# Substitutions in a minibinder against a Veillonella caviae DUF2190 protein

The target was a DUF2190 family protein from Veillonella caviae, possibly a single domain of it. Its binding site spanned strands and loops, mixing hydrophobic side chains with polar and charged ones.

Target sequence: MQARFVNNGESVTMKADKNIAYGDLVKIGDELVGVAMMNILKGETGTVAIKGAFEVLKAKVALKAGQSVYFKAADGNVTATADDGPKLGITLQEAKADALTVVVKLVG

Starting design, a helical minibinder of 67 residues: MSEEEERRIDEERLRKPAVQELLRAIVEHLKAGDFGEAERLVRFATGRPSRERRVLEAIRRMRERAR

Co-folded model of the target and the binder:
């Protein structure tokens, strides 16, 4: 047997190494990014969503629908530039350069 | 979680550059009379139904006075 079902892969429970706010984009290791579903104090555990579609803050660049976006932790938003951080997911709608948010389907 | 702990988390959230830009954009839309967009951004920023409702009603009153 090569694999066993555990769950649908919709969220993870993680221990916070710093305070995390509801709605924050959160790195899980080097390559996974999720959305905090609750406030999580440093040293405590909480739920982070890794599946679903979320409206997220974006950099001031135009984005197409179906485009990959990357989490820039320093700014707290997503960009079109892979060097800025781990991939968050794929946009579900276009967003103009001056728009503040974009809808992203998580690819975690 | 206590009210003090929630306030501390909120203060830390507000320090992020993208959150500061969001709050500034809400103010700029209200100044420009773009109440629909201001309301949308407030819904995004609050995430809490009771706080969202009160702020949205305040914006609607501003919209009605501007008409």
């Amino acid at each position: 047997m090569q694999a066993r079902f555990v769950n649908n892969g919709e969220s993870v429970t993680m221990k916070a190494d710093k305070n995390i706010a509801y709605g924050d984009l959160v790195k899980i290791g080097d390559e996974l990014v999720g959305v905090a579903m609750m406030n999580i104090l440093k040293g405590e555990t909480g739920t982070v969503a890794i599946k679903g579609a979320f409206e997220v803050l974006k950099a001031k660049v135009a984005l197409k629908a179906g485009q990959s976006v990357y989490f820039k932790a320093a700014d707290g938003n997503v960009t079109a530039t892979a060097d800025d951080g781990p991939k968050l997911g794929i946009t579900l709608q276009e967003a103009k350069a001056d728009a503040l948010t974009v809808v992203v389907k998580l690819v975690g | 979680m206590s009210e003090e702990e929630e306030r501390r988390i909120d203060e830390e959230r507000l320090r992020k550059p993208a959150v500061q830009e969001l709050l500034r954009a809400i103010v700029e839309h209200l100044k420009a009379g773009d109440f629909g967009e201001a309301e949308r951004l407030v819904r995004f920023a609050t995430g809490r139904p009771s706080r969202e409702r009160r702020v949205l009603e305040a914006i609607r009153r501003m919209r009605e006075r501007a008409r």

All structures and binding effects described here were predicted by computation, and none was measured. Initially, binder helix 1 lay against target loop residues Asn19, Ala21, Asn39 and Leu41, while helices 2 and 3 covered the area around target Glu55, Leu57 and Leu100. Each trial altered the parent sequence, meaning the best binder up to that point.

## Trial 1: p.Glu21Tyr and p.Phe44Asn

Binder Glu21 in helix 2 formed a salt bridge with target Lys60 and touched Leu100; binder Phe44 in helix 3 rested on target Glu55, Val56, Leu57 and Thr101. Replacing both was predicted to be deleterious. No reliable binding pose emerged, perhaps owing to loss of the charge, the ring or both.

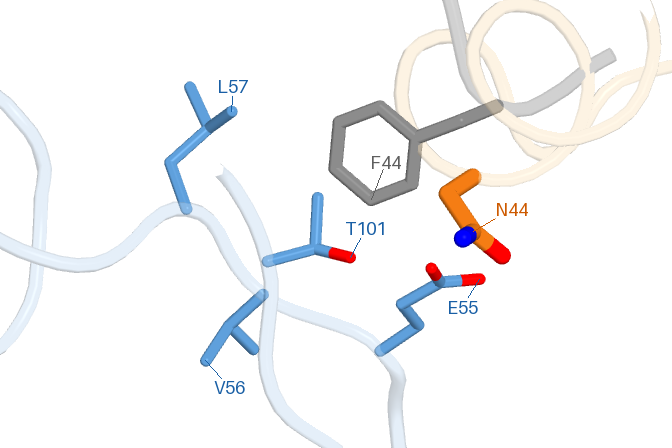
Binder p.Phe44Asn, overlaid on the earlier pose, with the old side chain gray, the new one orange, and target Glu55, Val56, Leu57 and Thr101 blue. In every panel, a dashed line is a polar contact in that particular model; the discussion ignores those that don't recur across predictions.

## Trial 2: p.Pro17His and p.Glu21Met

In binder helix 2, Pro17 touched target Asp75, and Glu21 paired with target Lys60. The substitutions were predicted to be deleterious, and the binder could not be placed with confidence. Methionine cannot form a salt bridge, although the proline change may also have contributed.

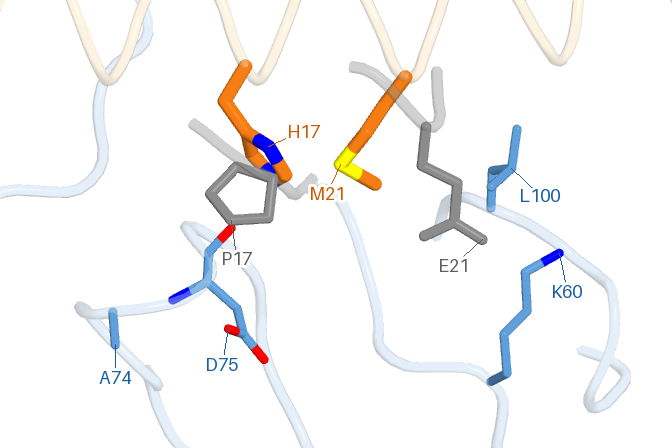
Binder p.Glu21Met and p.Pro17His, overlaid on the earlier pose, with target Lys60, Ala74, Asp75 and Leu100.

## Trial 3: p.Lys16Arg and p.Arg48Ala

Two binder loop residues changed: Lys16, salt-bridged to target Asp24, and Arg48, which grazed target Asn39. The pair was predicted to be strongly beneficial, and the variant became the parent sequence.

Arg16 kept the salt bridge, and Ala48 settled against target Tyr22. New hydrogen bonds joined binder Glu6 and Asp10 to target Asn39, and binder Arg51 to the backbone of target Tyr22. Binder Pro17 lost its contact with target Asp75, and binder Ala18 left both Asp75 and Leu57. This suggested a shift toward the target's Tyr22 and Asn39 loops, attributable to neither substitution alone.

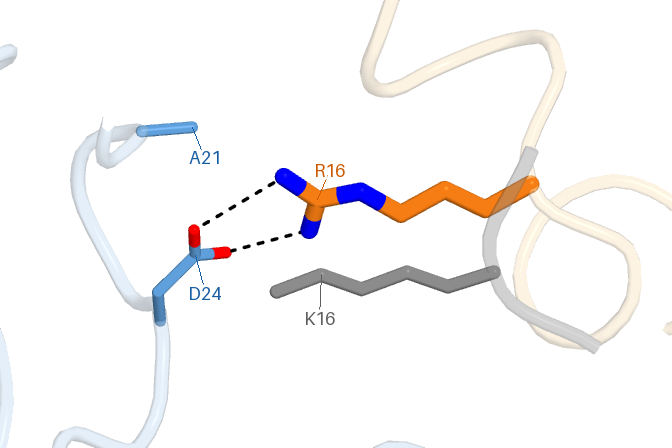
Binder p.Lys16Arg with target Ala21 and Asp24.

## Trial 4: p.Ala48Arg and p.Met62Phe

Binder Ala48 lay against target Tyr22, whereas Met62 in helix 4 had no lasting target contact. The predicted effect was deleterious. Arg48 touched Tyr22 and hydrogen-bonded to target Asn39, and Phe62 stayed off the interface. However, binder Asp10 lost its bond to Asn39 and binder Arg51 left Tyr22, losses that may have outweighed the new bond.

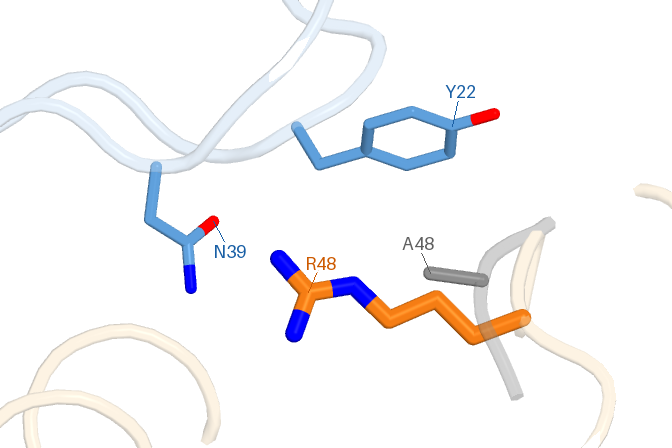
Binder p.Ala48Arg with target Tyr22 and Asn39.

## Trial 5: p.Met1Ile and p.Ala48Ile

The binder's terminal Met1 contacted target Asn39, Ile40 and Leu41, and its Ala48 met target Tyr22. Isoleucine at both positions was predicted to be strongly deleterious. Ile1 made no stable contact, Ile48 only brushed Tyr22, and binder Asp10 and Arg51 lost their hydrogen bonds to the target. A β-branched side chain may have fitted poorly at either site.

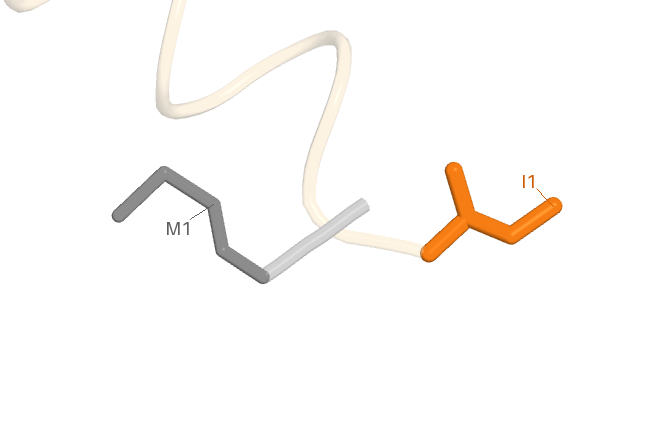
Binder p.Met1Ile, with the old binder overlaid on the new pose and no target residue near enough to draw.

## Trial 6: p.Arg40Gly

Binder Arg40 in helix 3 made a salt bridge with target Glu55 and a hydrogen bond to target Thr101. Glycine was predicted to be deleterious. Both interactions vanished, which probably explained the cost, although glycine may also have loosened the helix.

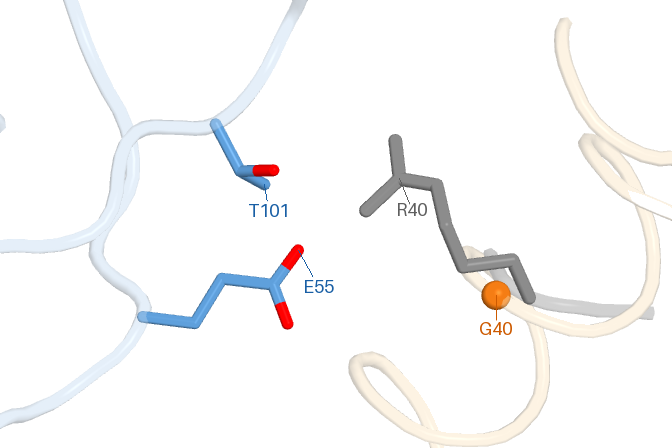
Binder p.Arg40Gly with target Glu55 and Thr101.

## Trial 7: p.Arg8Glu and p.Glu21Met

Binder Arg8 in helix 1 had no persistent target partner, while binder Glu21 engaged target Lys60 and Leu100. This combination was predicted to be strongly deleterious. Met21 scarcely reached either residue, and binder Asp10 and Arg51 lost their links to target Asn39 and Tyr22. The missing salt bridge was a plausible cause, but an effect of the charge reversal at position 8 could not be excluded.

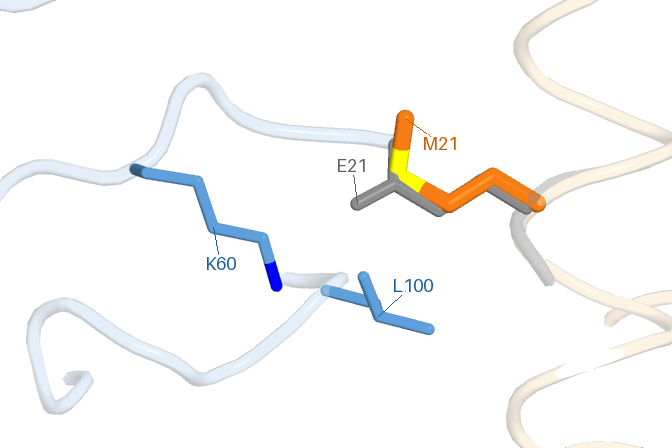
Binder p.Glu21Met with target Lys60 and Leu100.

## Trial 8: p.Ile9Leu and p.Phe44Gln

Binder Ile9 in helix 1 nestled among target Asn19, Ala21, Asn39 and Leu41, and binder Phe44 covered the target strands around Val56. Changing both was predicted to be strongly deleterious, leaving no dependable pose. Reshaping one hydrophobic side chain and making the other polar may have disturbed two packing sites at once.

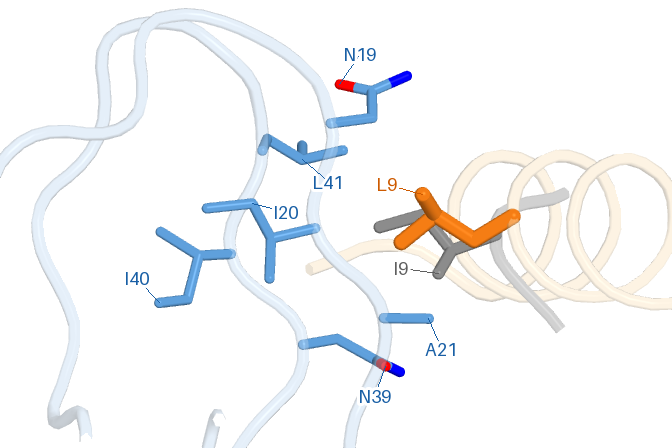
Binder p.Ile9Leu with target Asn19, Ala21, Asn39 and Leu41.

## Trial 9: p.Arg13Asn and p.Leu22Lys

Binder Arg13 in helix 1 leaned on target Ala21, and binder Leu22 in helix 2 lightly touched target Leu100. The prediction was strongly deleterious, with no well-defined binding arrangement. Placing a charge beside the target's leucines may have been costly, as may shortening residue 13.

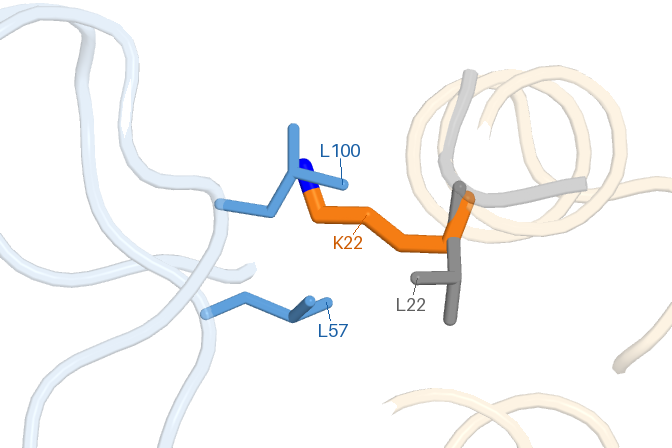
Binder p.Leu22Lys with target Leu57 and Leu100.

## Trial 10: p.Glu12Ala

Binder Glu12 in helix 1 made only marginal contact with target Asn19. Alanine was predicted to be neutral and was not retained. It had no consistent target contact, suggesting that the glutamate had contributed little in this parent sequence.

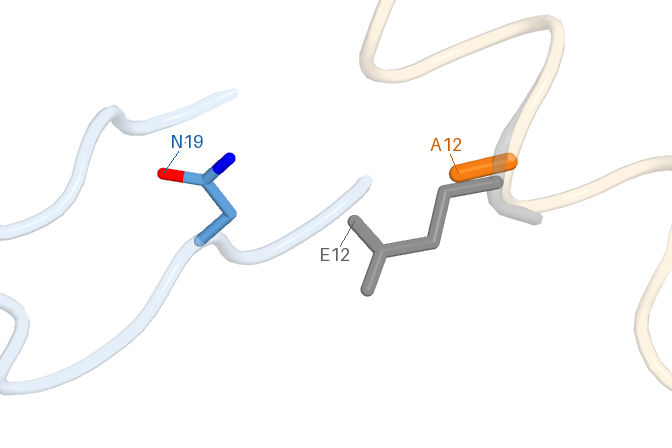
Binder p.Glu12Ala with target Asn19.

## Trial 11: p.Phe44Ala

The ring of binder Phe44 spanned target Glu55, Val56, Leu57 and Thr101. Its removal was predicted to be strongly deleterious. Ala44 reached only Glu55. Because nothing else was substituted, this pointed to broad packing across the target strands as a major support of the interface.

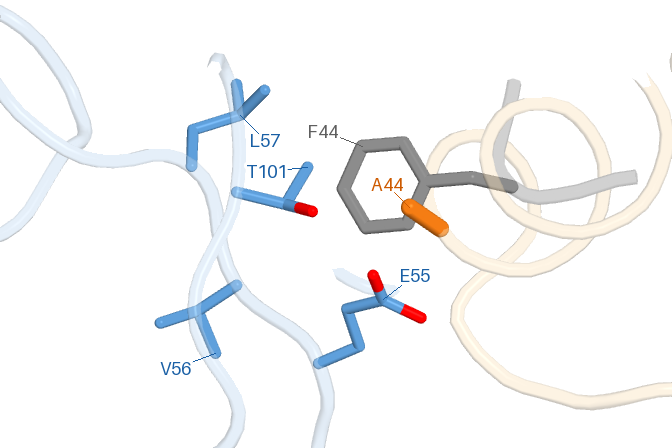
Binder p.Phe44Ala with target Glu55, Val56, Leu57 and Thr101.

## Trial 12: p.Arg13Tyr and p.Ala48Arg

Binder Arg13 and Ala48 rested against target Ala21 and Tyr22, respectively. Together the substitutions were predicted to be beneficial, and both entered the parent sequence. Each new residue kept its predecessor's partner, and the backbone of binder Gly47 gained a hydrogen bond to target Tyr22.

The tyrosine ring may have covered the small, nonpolar Ala21 more effectively. Arg48 had also appeared in the deleterious pair of trial 4, so the accompanying substitution evidently mattered.

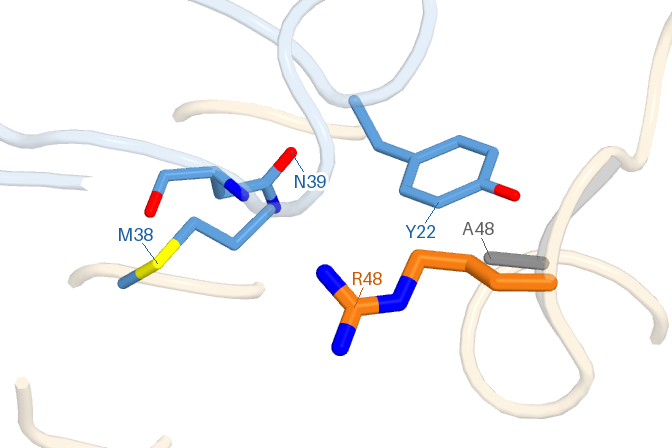
Binder p.Ala48Arg with target Tyr22, Met38 and Asn39.

## Trial 13: p.Phe44Lys

Binder Phe44 still lay across target Glu55, Val56, Leu57 and Thr101. Lysine there was predicted to be strongly deleterious. It touched Glu55 and Thr101 and hydrogen-bonded to the Glu55 backbone, but missed Val56 and Leu57, while binder Arg40 lost its bond to Thr101. A flexible, charged chain apparently could not replace the ring's hydrophobic surface, even beside an acidic residue.

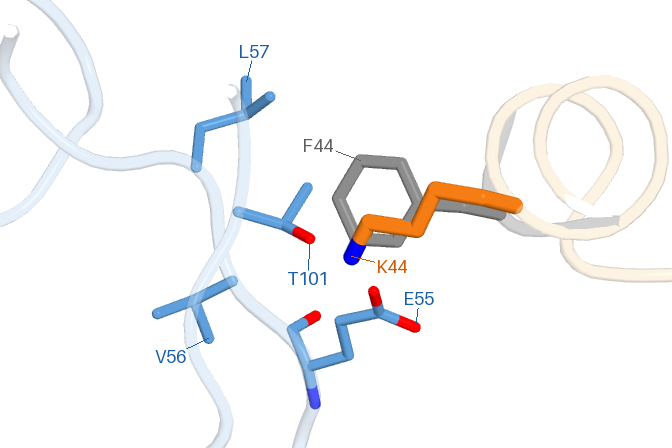
Binder p.Phe44Lys with target Glu55, Val56, Leu57 and Thr101.

## Trial 14: p.Glu5Asp and p.Ile9Glu

In binder helix 1, Glu5 touched target Leu41, and Ile9 sat among target Asn19, Ala21, Asn39 and Leu41. A strongly deleterious effect was predicted. Asp5 lost contact and Glu9 merely skimmed Asn39. Binder Glu6 and Asp10 lost their bonds to Asn39, although binder Leu22 gained packing against target Leu100. A carboxylate probably suited this partly nonpolar site poorly, and the shorter residue 5 may have added to the loss.

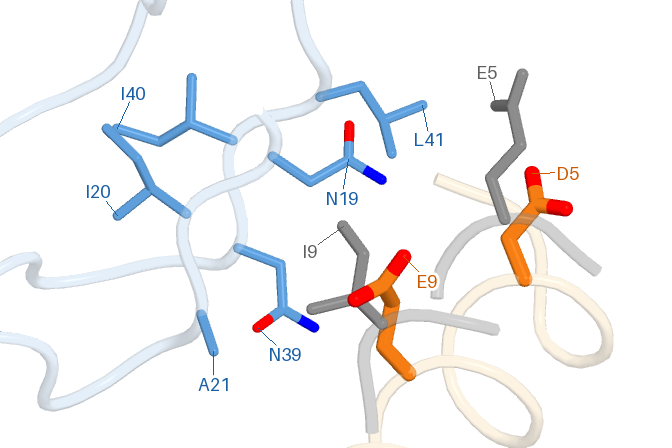
Binder p.Ile9Glu and p.Glu5Asp with target Asn19, Ala21, Asn39 and Leu41.

## Trial 15: p.Glu6Arg and p.Arg51Ile

Binder Glu6 in helix 1 hydrogen-bonded to target Asn39, and binder Arg51 in helix 4 to the backbone of target Tyr22. Their replacement was predicted to be strongly deleterious, and the binder's position became uncertain. Arginine cannot accept hydrogen bonds as glutamate does, and an isoleucine side chain cannot donate them, so either change could have been responsible.

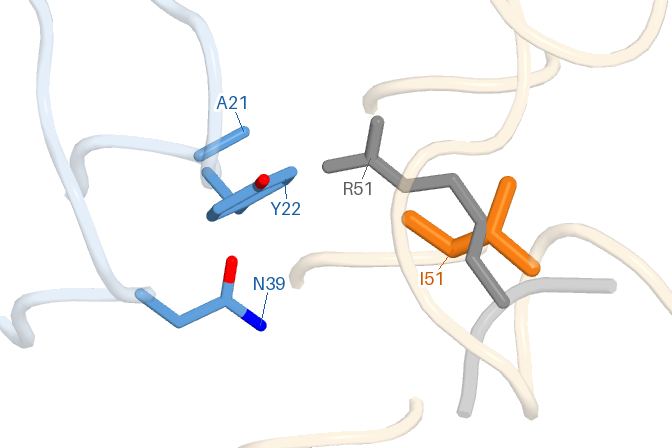
Binder p.Arg51Ile with target Ala21, Tyr22 and Asn39.

## Trial 16: p.Glu5Lys

Binder Glu5 lay alongside target Leu41. Reversing its charge was predicted to be neutral, and the parent sequence stayed unchanged. Lys5 kept the contact, and the binder's own Leu41 gained one with target Leu100. Position 5 seemed to pack through the nonpolar portion of its side chain, with either charge tolerated.

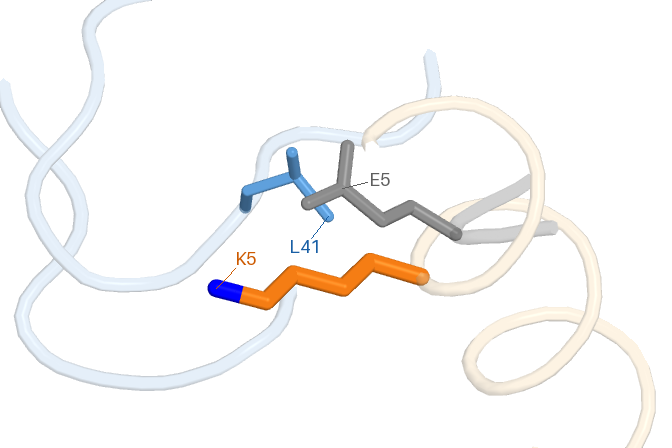
Binder p.Glu5Lys with target Leu41.

## Trial 17: p.Thr46Gly

Binder Thr46, at the end of helix 3, had no sustained contact with the target. Glycine was predicted to be beneficial and was carried forward. It made no lasting contact either, and the hydrogen bond from binder Gly47 to target Tyr22 disappeared. The contacts did not explain the gain; glycine may have eased the turn out of the helix.

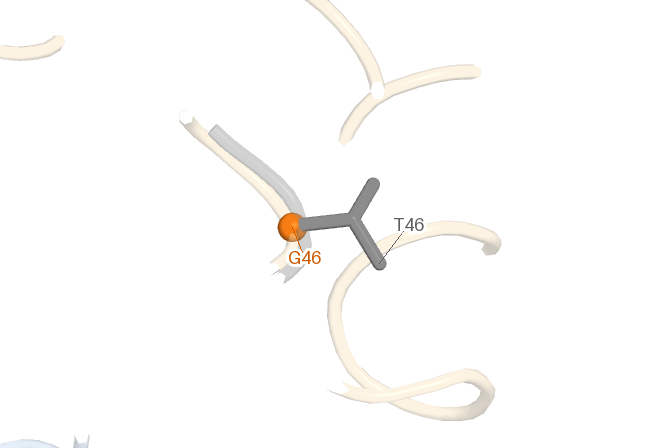
Binder p.Thr46Gly, with no target residue near enough to draw.

## Trial 18: p.Glu5Ile and p.Tyr13Phe

Binder Glu5 and Tyr13 contacted target Leu41 and Ala21, respectively. The pair was predicted to be neutral and was not adopted. Both contacts persisted, although binder Ile9 no longer touched target Leu41. Unless opposing effects cancelled, neither the charge at position 5 nor the hydroxyl at position 13 mattered much.

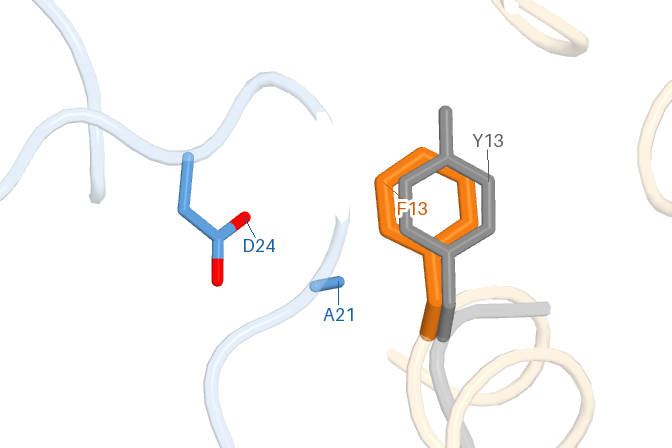
Binder p.Tyr13Phe with target Ala21 and Asp24.

## Final design and target preferences

The best design came from trial 17 and was predicted to be a large improvement on the start, with a confidently modelled interface. It carried p.Arg13Tyr, p.Lys16Arg and p.Thr46Gly, position 48 having returned to arginine.

Final sequence: MSEEEERRIDEEYLRRPAVQELLRAIVEHLKAGDFGEAERLVRFAGGRPSRERRVLEAIRRMRERAR

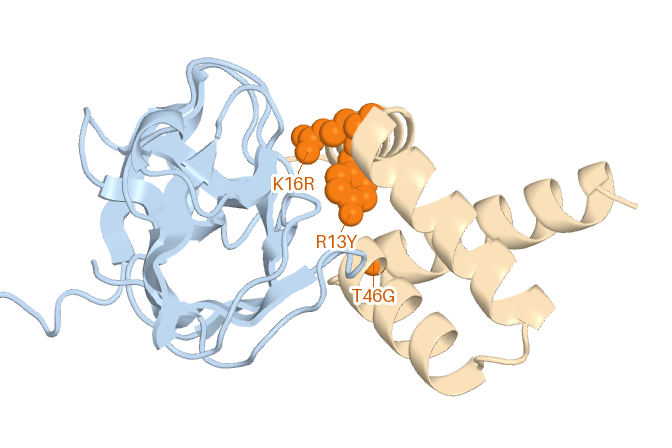
The final complex, with the target pale blue, the binder pale orange and side chains that differ from the start shown as orange spheres.

The predictions favored two hydrophobic anchors surrounded by polar contacts. The clearest was binder Phe44 across target Glu55, Val56, Leu57 and Thr101, supported by binder Arg40 pairing with Glu55. The other, inferred only from paired substitutions, was binder Ile9 among target Asn19, Ala21, Asn39 and Leu41, with an aromatic residue 13 nearby.

Around these anchors, the favored binder placed Arg16 against target Asp24, Glu21 against target Lys60, Glu6 and Asp10 against target Asn39, and Arg51 against the backbone of target Tyr22. It also kept nonpolar Met1 and Leu22 beside target leucines. None of these residues was tested alone. Glycine was preferred to threonine at binder position 46, while position 5 tolerated lysine or isoleucine and position 12 tolerated alanine.

The predictions argued against small or polar residues at binder position 44 and against removing the Arg40 side chain. With the lesser certainty of paired changes, they also disfavored charges at positions 9 and 22, loss of the acid at position 21, and substitutions that broke the side-chain hydrogen bonds from the binder to target Asn39 and Tyr22.